# Side-chain swaps in a minibinder against a Rap1a immunity protein

A helix with exposed glycines gives a binder few side chains to grip. This site, on a Rap1a immunity protein domain-containing protein from Enterobacterales, set such a surface among aliphatic, charged and polar residues, so a binder had to cover it without stranding polar groups.

Target sequence: MNAKYISCALFFSFLLPAEAKFYDGQQLYQYAQEYKKAEQGGRSKPGNQLQTGVFIGYVASVIDAYGDEGAQVFCQPNGRLQTYADVVYKYLNDNPNQRVNSAESLVIAAMQESFRCKEPPKWMSNK

Starting 92-residue binder: SELRELLLKALKALEKIDAKGEEGVEEEDLEEAKEAMEKAIKKAEELIREGSPNILLLKMLKGVLQFGVQQVDDGVFNHYIVMKLVEHILSQ

Folding the sequences together gives this model.
């Protein structure tokens, strides 16, 4: 590979940071709105159904990832994914000033607000 | 891959539901789709546990398939949400 392509590769690396954050709160809220339309019995346009699926999947992935580390900052109820998606939508809808934050932090904040532990998680308790 | 084969089977079941329309869909069609989605969930969980690449995509796929299964159980299955995501993943 000549030096011209090597330089492009380094320059390409500088371009990648702008693409690292796919789901900020503004983006997440747009997808959450498509989910809400589908929940209210309205049929989204075909492209919007993909966004609904992405929203549901993202919420599921964040909740699952947070449970894996044993650092539970919210108490997962025996609930349905639809319940969690509704909680996240409501939080995003009610807090437009926070949509500039990362999508992951907003899902976590929504879950913390609605599923506050009635007692400390087991890993925080020393008996 | 086995996950791709399972997703293709799920897609075929979803396409059958789509072709029959709301009034033509039978309980057996919904059970076939549910079983296919459940098999794909199990495989996605195995790949996640094994530390496969694209872990975010696998977790998102698992979540949407689980949502679909729950909708079938609740009698409110919107096959199009699952179908569109599976089509998108298979096109990658």

All structures and binding outcomes below were computed, not measured. Each variant was compared with the parent sequence, the best design up to that point.

## Y80T

Binder Y80, in helix 4, lay against target Q49 and was swapped for threonine. The predicted outcome for binding was no change, and the parent sequence stood. T80 hydrogen-bonded to Q49, but the pose shifted and binder K62 lost its salt bridge to target D64, perhaps cancelling the gain.

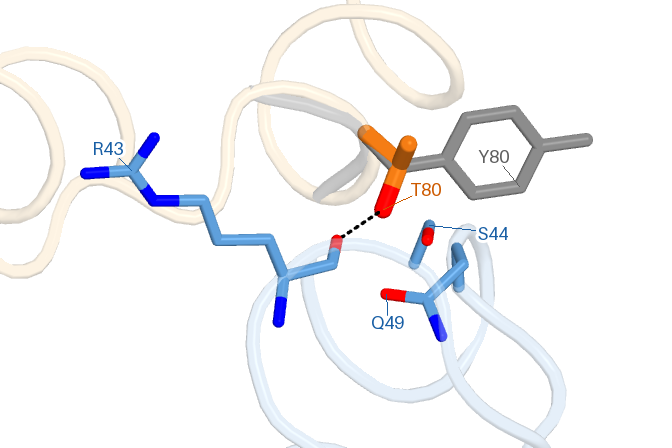
Y80T near target R43, S44 and Q49, with the old binder laid onto the new pose (old side chain gray, new orange, target residues blue). Here and below, any dashes link polar atoms that lie close in one sampled model; the text goes by what most predictions agree on, which may be fewer bonds.

## M60I

Binder M60, in helix 3, touched target V54 and G57. Taken alone, the M60I variant was predicted to bind more tightly and became the parent sequence. I60 touched only G57 in a shifted pose, so the benefit may have come from how the binder sat.

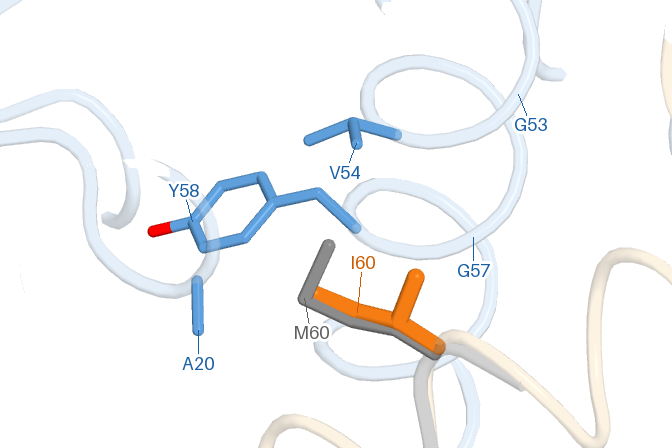
M60I near target V54, G57 and Y58, with the old binder laid onto the new pose.

## K59R

Binder K59, in helix 3, rested on target S61. The K59R variant engaged the target more strongly in the model and was carried forward. R59 kept that contact and formed a salt bridge with target D64, probably because its long, broad guanidinium-tipped side chain reached the carboxylate more readily.

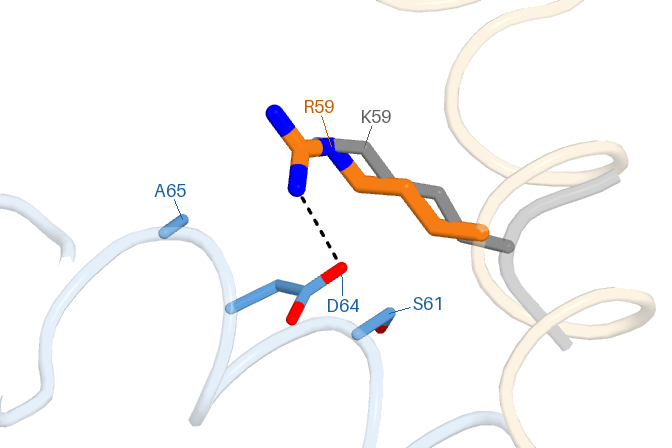
K59R beside target S61, D64 and A65.

## I81S

Binder I81, in helix 4, contacted target T52. The I81S variant's predicted grip was tighter than before, and the swap was kept. S81 still met T52 and added a backbone hydrogen bond to target Q49, while binder D74 and Y80 gained contacts with target R80 and R43, respectively. A smaller residue may have let this region settle closer.

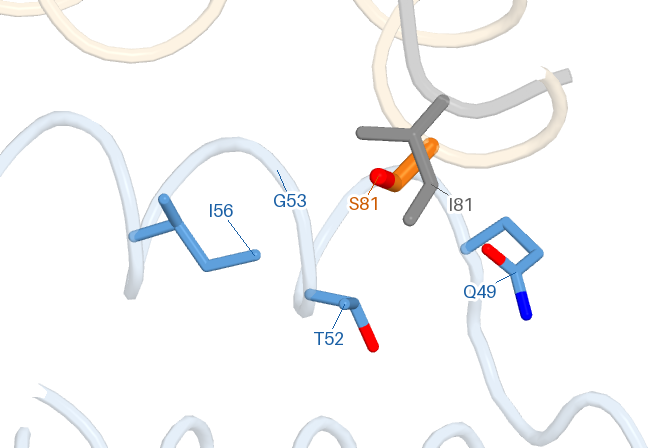
I81S beside target Q49, T52 and G53.

## Q92M

The binder's terminal Q92, which touched target L15, was swapped for methionine. The computed outcome was a decline in binding, so glutamine stayed. M92 also touched L15, while binder Y80 lost contact with target R43. The local contacts did not explain the decline.

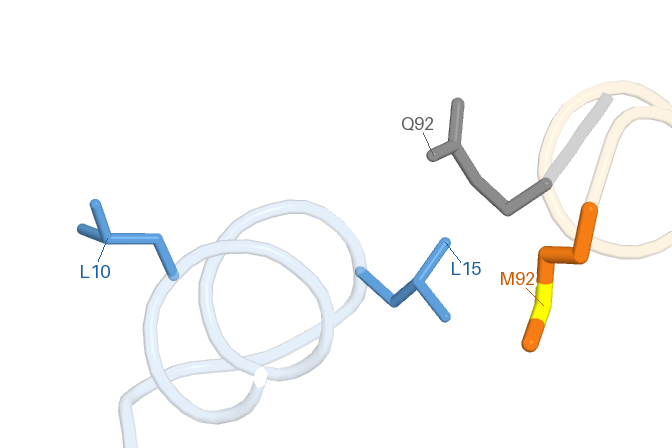
Q92M near target L10 and L15.

## L85Y

Binder L85, in helix 4, leaned on target L50. On its own, L85Y was expected to tighten binding, and it joined the parent sequence. Y85 reached target V54 as well as L50, suggesting that an aromatic ring covered this nonpolar patch more fully.

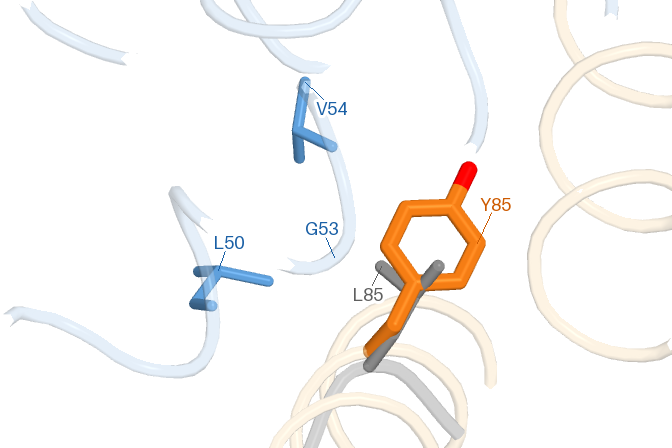
L85Y beside target L50, G53 and V54.

## K84A

Binder K84, in helix 4, lay against target Q49. The K84A variant was predicted to engage the target about as strongly as the parent sequence, which was retained. In a shifted pose, A84 touched target Q49 and L50, and binder R59 settled against target D64. The lysine's length and charge appeared dispensable.

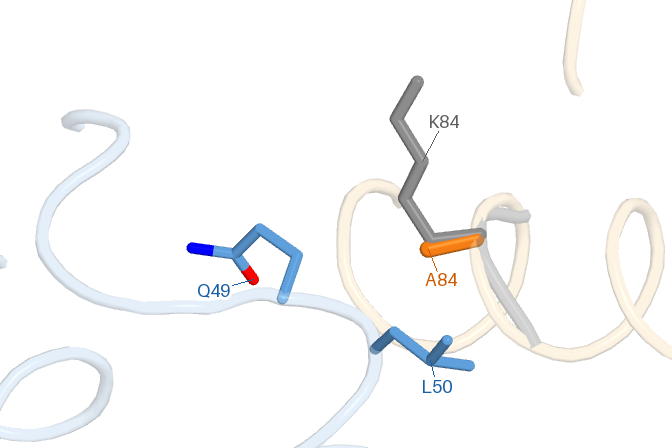
K84A beside target Q49 and L50.

## S81I

Binder S81, which touched target T52 and made a backbone hydrogen bond to Q49, was returned to isoleucine. The modelled grip was no tighter or looser, so serine stayed. I81 kept only T52, the pose shifted, and binder E22 lost contact with target R43. Serine's earlier advantage apparently depended on its surroundings, which now included binder Y85.

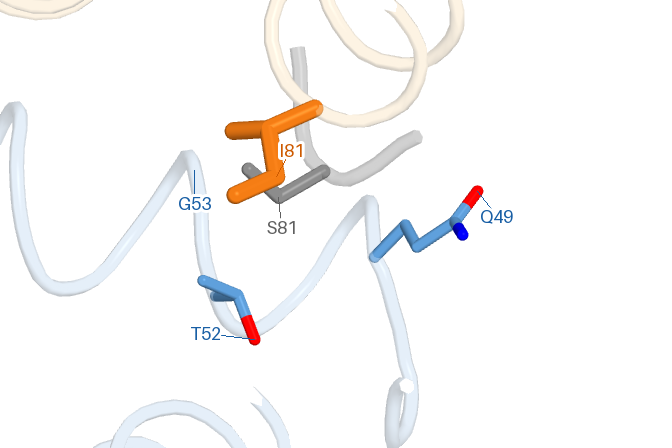
S81I beside target Q49, T52 and G53.

## L7W

Binder L7, in helix 1, had no consistent target contact and was swapped for tryptophan. The predicted outcome was a large decline in binding, and the swap was dropped. W7 likewise made no lasting contact. The interface did not explain the loss, though the bulky indole may have disturbed the binder's own helical packing.

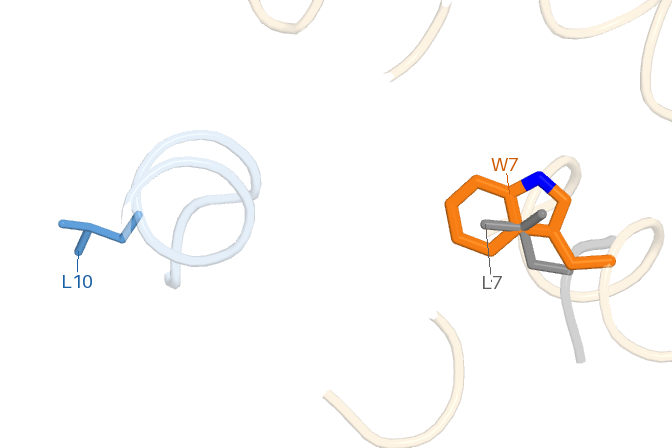
L7W shown with target L10.

## I60M, S81I and K84A

Binder I60 touched target G57 and Y58, S81 met target Q49 and T52, and K84 also met Q49. Taken together, I60M, S81I and K84A were predicted to tighten binding, and all three were carried forward.

In the shifted pose, M60 spanned target V54, G57 and Y58, I81 touched target P46 and T52, and A84 stayed on Q49. Binder N78 gained hydrogen bonds to the backbone of target G42 and S44, while binder E22 lost its salt bridge to target R43 and binder L57 left target L16. S81I and K84A had each been neutral alone, and isoleucine had earlier outranked methionine at position 60, so the benefit probably arose from the combination.

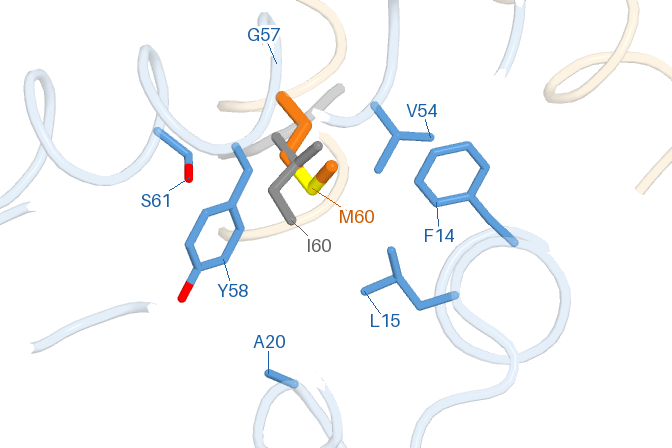
I60M among target V54, G57, Y58 and S61.

## E50Q

Binder E50, in helix 2, made no persistent target contact. The E50Q variant engaged the target about as strongly in the prediction and was not adopted. Q50 found no steady partner either, suggesting that this charge mattered little.

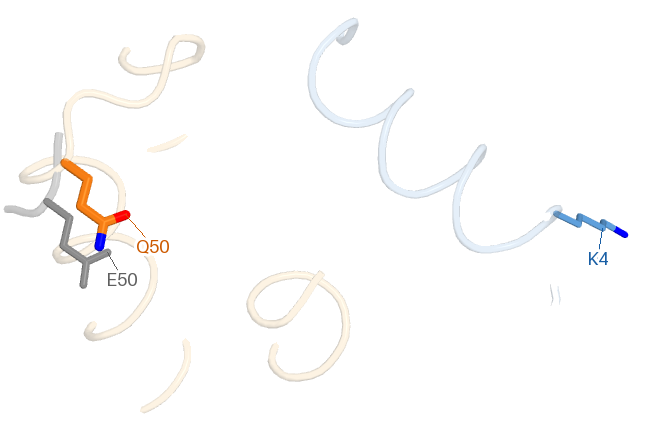
E50Q shown with target K4.

## S1V, R59H and Y85W

Binder S1 had no regular target partner, R59 touched target S61 and A65 and paired with D64, and Y85 covered target G53 and V54. With S1V, R59H and Y85W, the computed grip was about the same, and the parent sequence stood.

The pose shifted, bringing binder L56 against target F22, while V1 remained unengaged. H59 replaced the salt bridge with a hydrogen bond to D64, and W85 added packing and a backbone hydrogen bond at target L50. Gains and losses may have balanced.

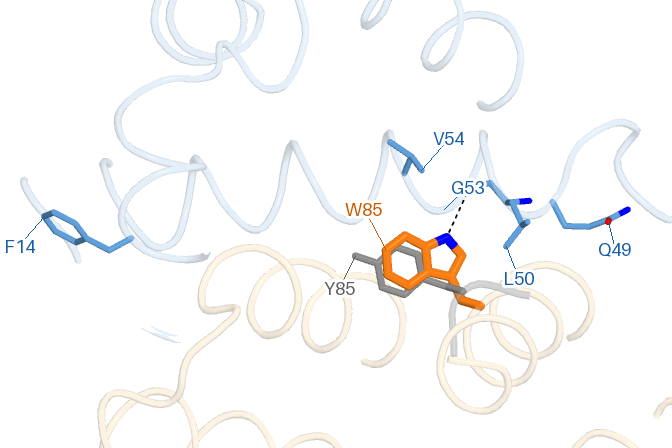
Y85W beside target L50, G53 and V54.

## Y80L

Binder Y80, by now lying along target loop residues S44, K45 and P46, was swapped for leucine. The predicted outcome was no change in binding, so tyrosine stayed. L80 touched target Q49 instead, and binder N78 lost its hydrogen bonds to the loop. New contacts from binder E22 and H79 to target R43 possibly compensated.

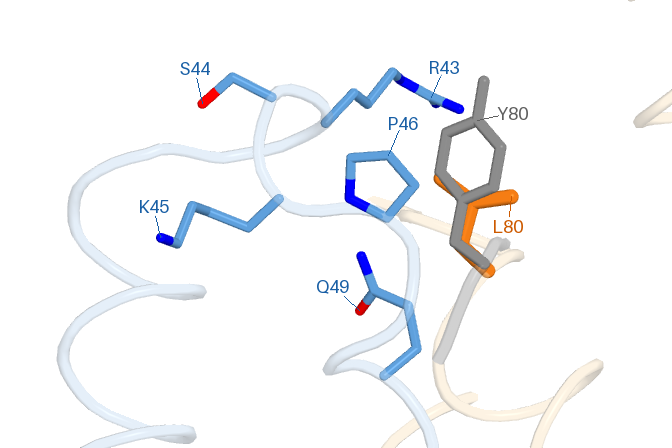
Y80L near target S44, K45, P46 and Q49.

## E22G

Binder loop residue E22 only grazed target R43. Taken alone, the E22G variant was expected to bind about as tightly as the parent sequence and was set aside. G22 had no stable target contact, so that glancing interaction had probably contributed little.

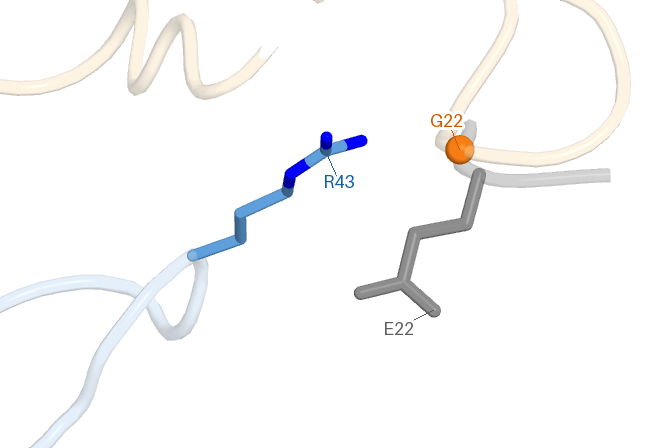
E22G near target R43.

## P53L, A84L and H88A

Binder loop residue P53 lacked a steady target contact, and A84 touched target Q49. Binder H88, in helix 4, lay against target F14 and L50 and hydrogen-bonded to the F14 backbone. The variant with P53L, A84L and H88A was modelled to engage the target about as strongly as the parent sequence, which remained.

In a shifted pose, L53 reached target Y5, L84 kept Q49, and A88 merely brushed target L15 and L50. Binder N78 traded its loop hydrogen bonds for bonding to Q49, and binder F77 made a backbone hydrogen bond to target R43. These new contacts may have offset losing the histidine.

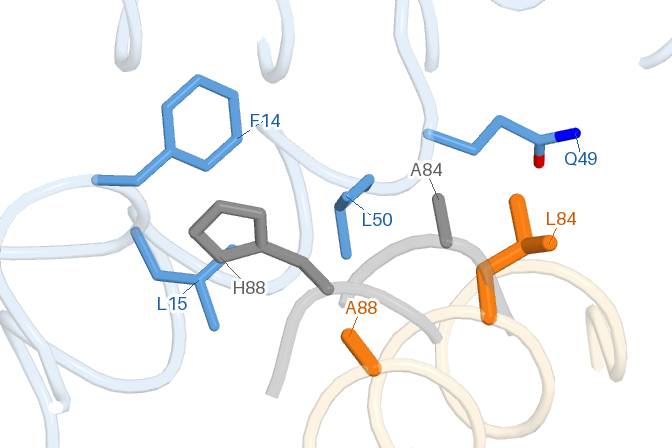
H88A and A84L near target F14, L15, Q49 and L50.

## Y80L, H88Y and I89V

In binder helix 4, Y80 lay along target S44 to P46, H88 met target F14 and L50, and I89 had no lasting target contact. With Y80L, H88Y and I89V, the predicted grip was no tighter or looser, and none was kept. L80 touched target Q49, Y88 retained only L50, and V89 stayed unengaged. Binder N78 again lost its loop hydrogen bonds, which suggested that they were optional.

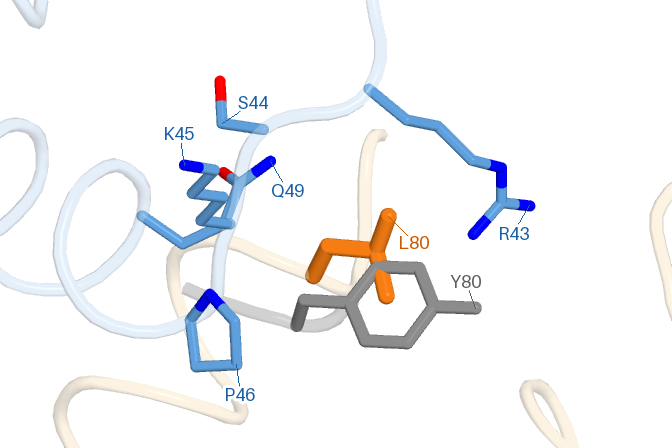
Y80L near target R43, S44, P46 and Q49.

## What the predictions favored

The best design was the variant made with I60M, S81I and K84A. Its predicted binding ranked far above that of the start, from which it differed only by K59R, K84A and L85Y.

Final sequence: SELRELLLKALKALEKIDAKGEEGVEEEDLEEAKEAMEKAIKKAEELIREGSPNILLLRMLKGVLQFGVQQVDDGVFNHYIVMAYVEHILSQ

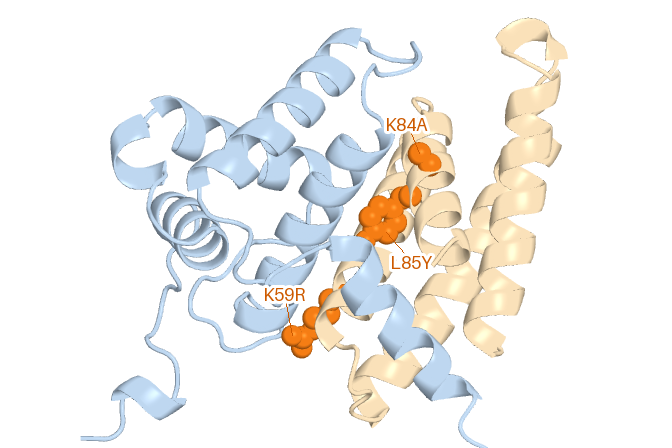
The final complex, with the target pale blue, the binder pale orange and side chains differing from the start as orange spheres.

Binder helices 3 and 4 carried most of the modelled interface. The predictions favored arginine at position 59, joining binder K62 against target D64, and an aromatic residue at 85, over target G53 and V54. Histidine and tryptophan, respectively, were tolerated there within a combined variant. Nonpolar side chains at 60 covered target G57, but the choice of methionine or isoleucine depended on context, as did that of serine or isoleucine at 81. Alanine sufficed at 84, and 80 accepted tyrosine, threonine or leucine.

Binder V64 lay on target G53, F67 against target I56, L81 and Q82, and Q70 and D74 against target R80, with D74 forming a salt bridge. These positions were never varied, so their requirements remained untested.

The predictions disfavored methionine at 92 and, strongly, tryptophan at 7, and added hydrogen bonds often brought no gain when other contacts were lost. Overall, they favored broad coverage of the target's glycine-bearing helix, flanked by charges complementary to target D64 and R80.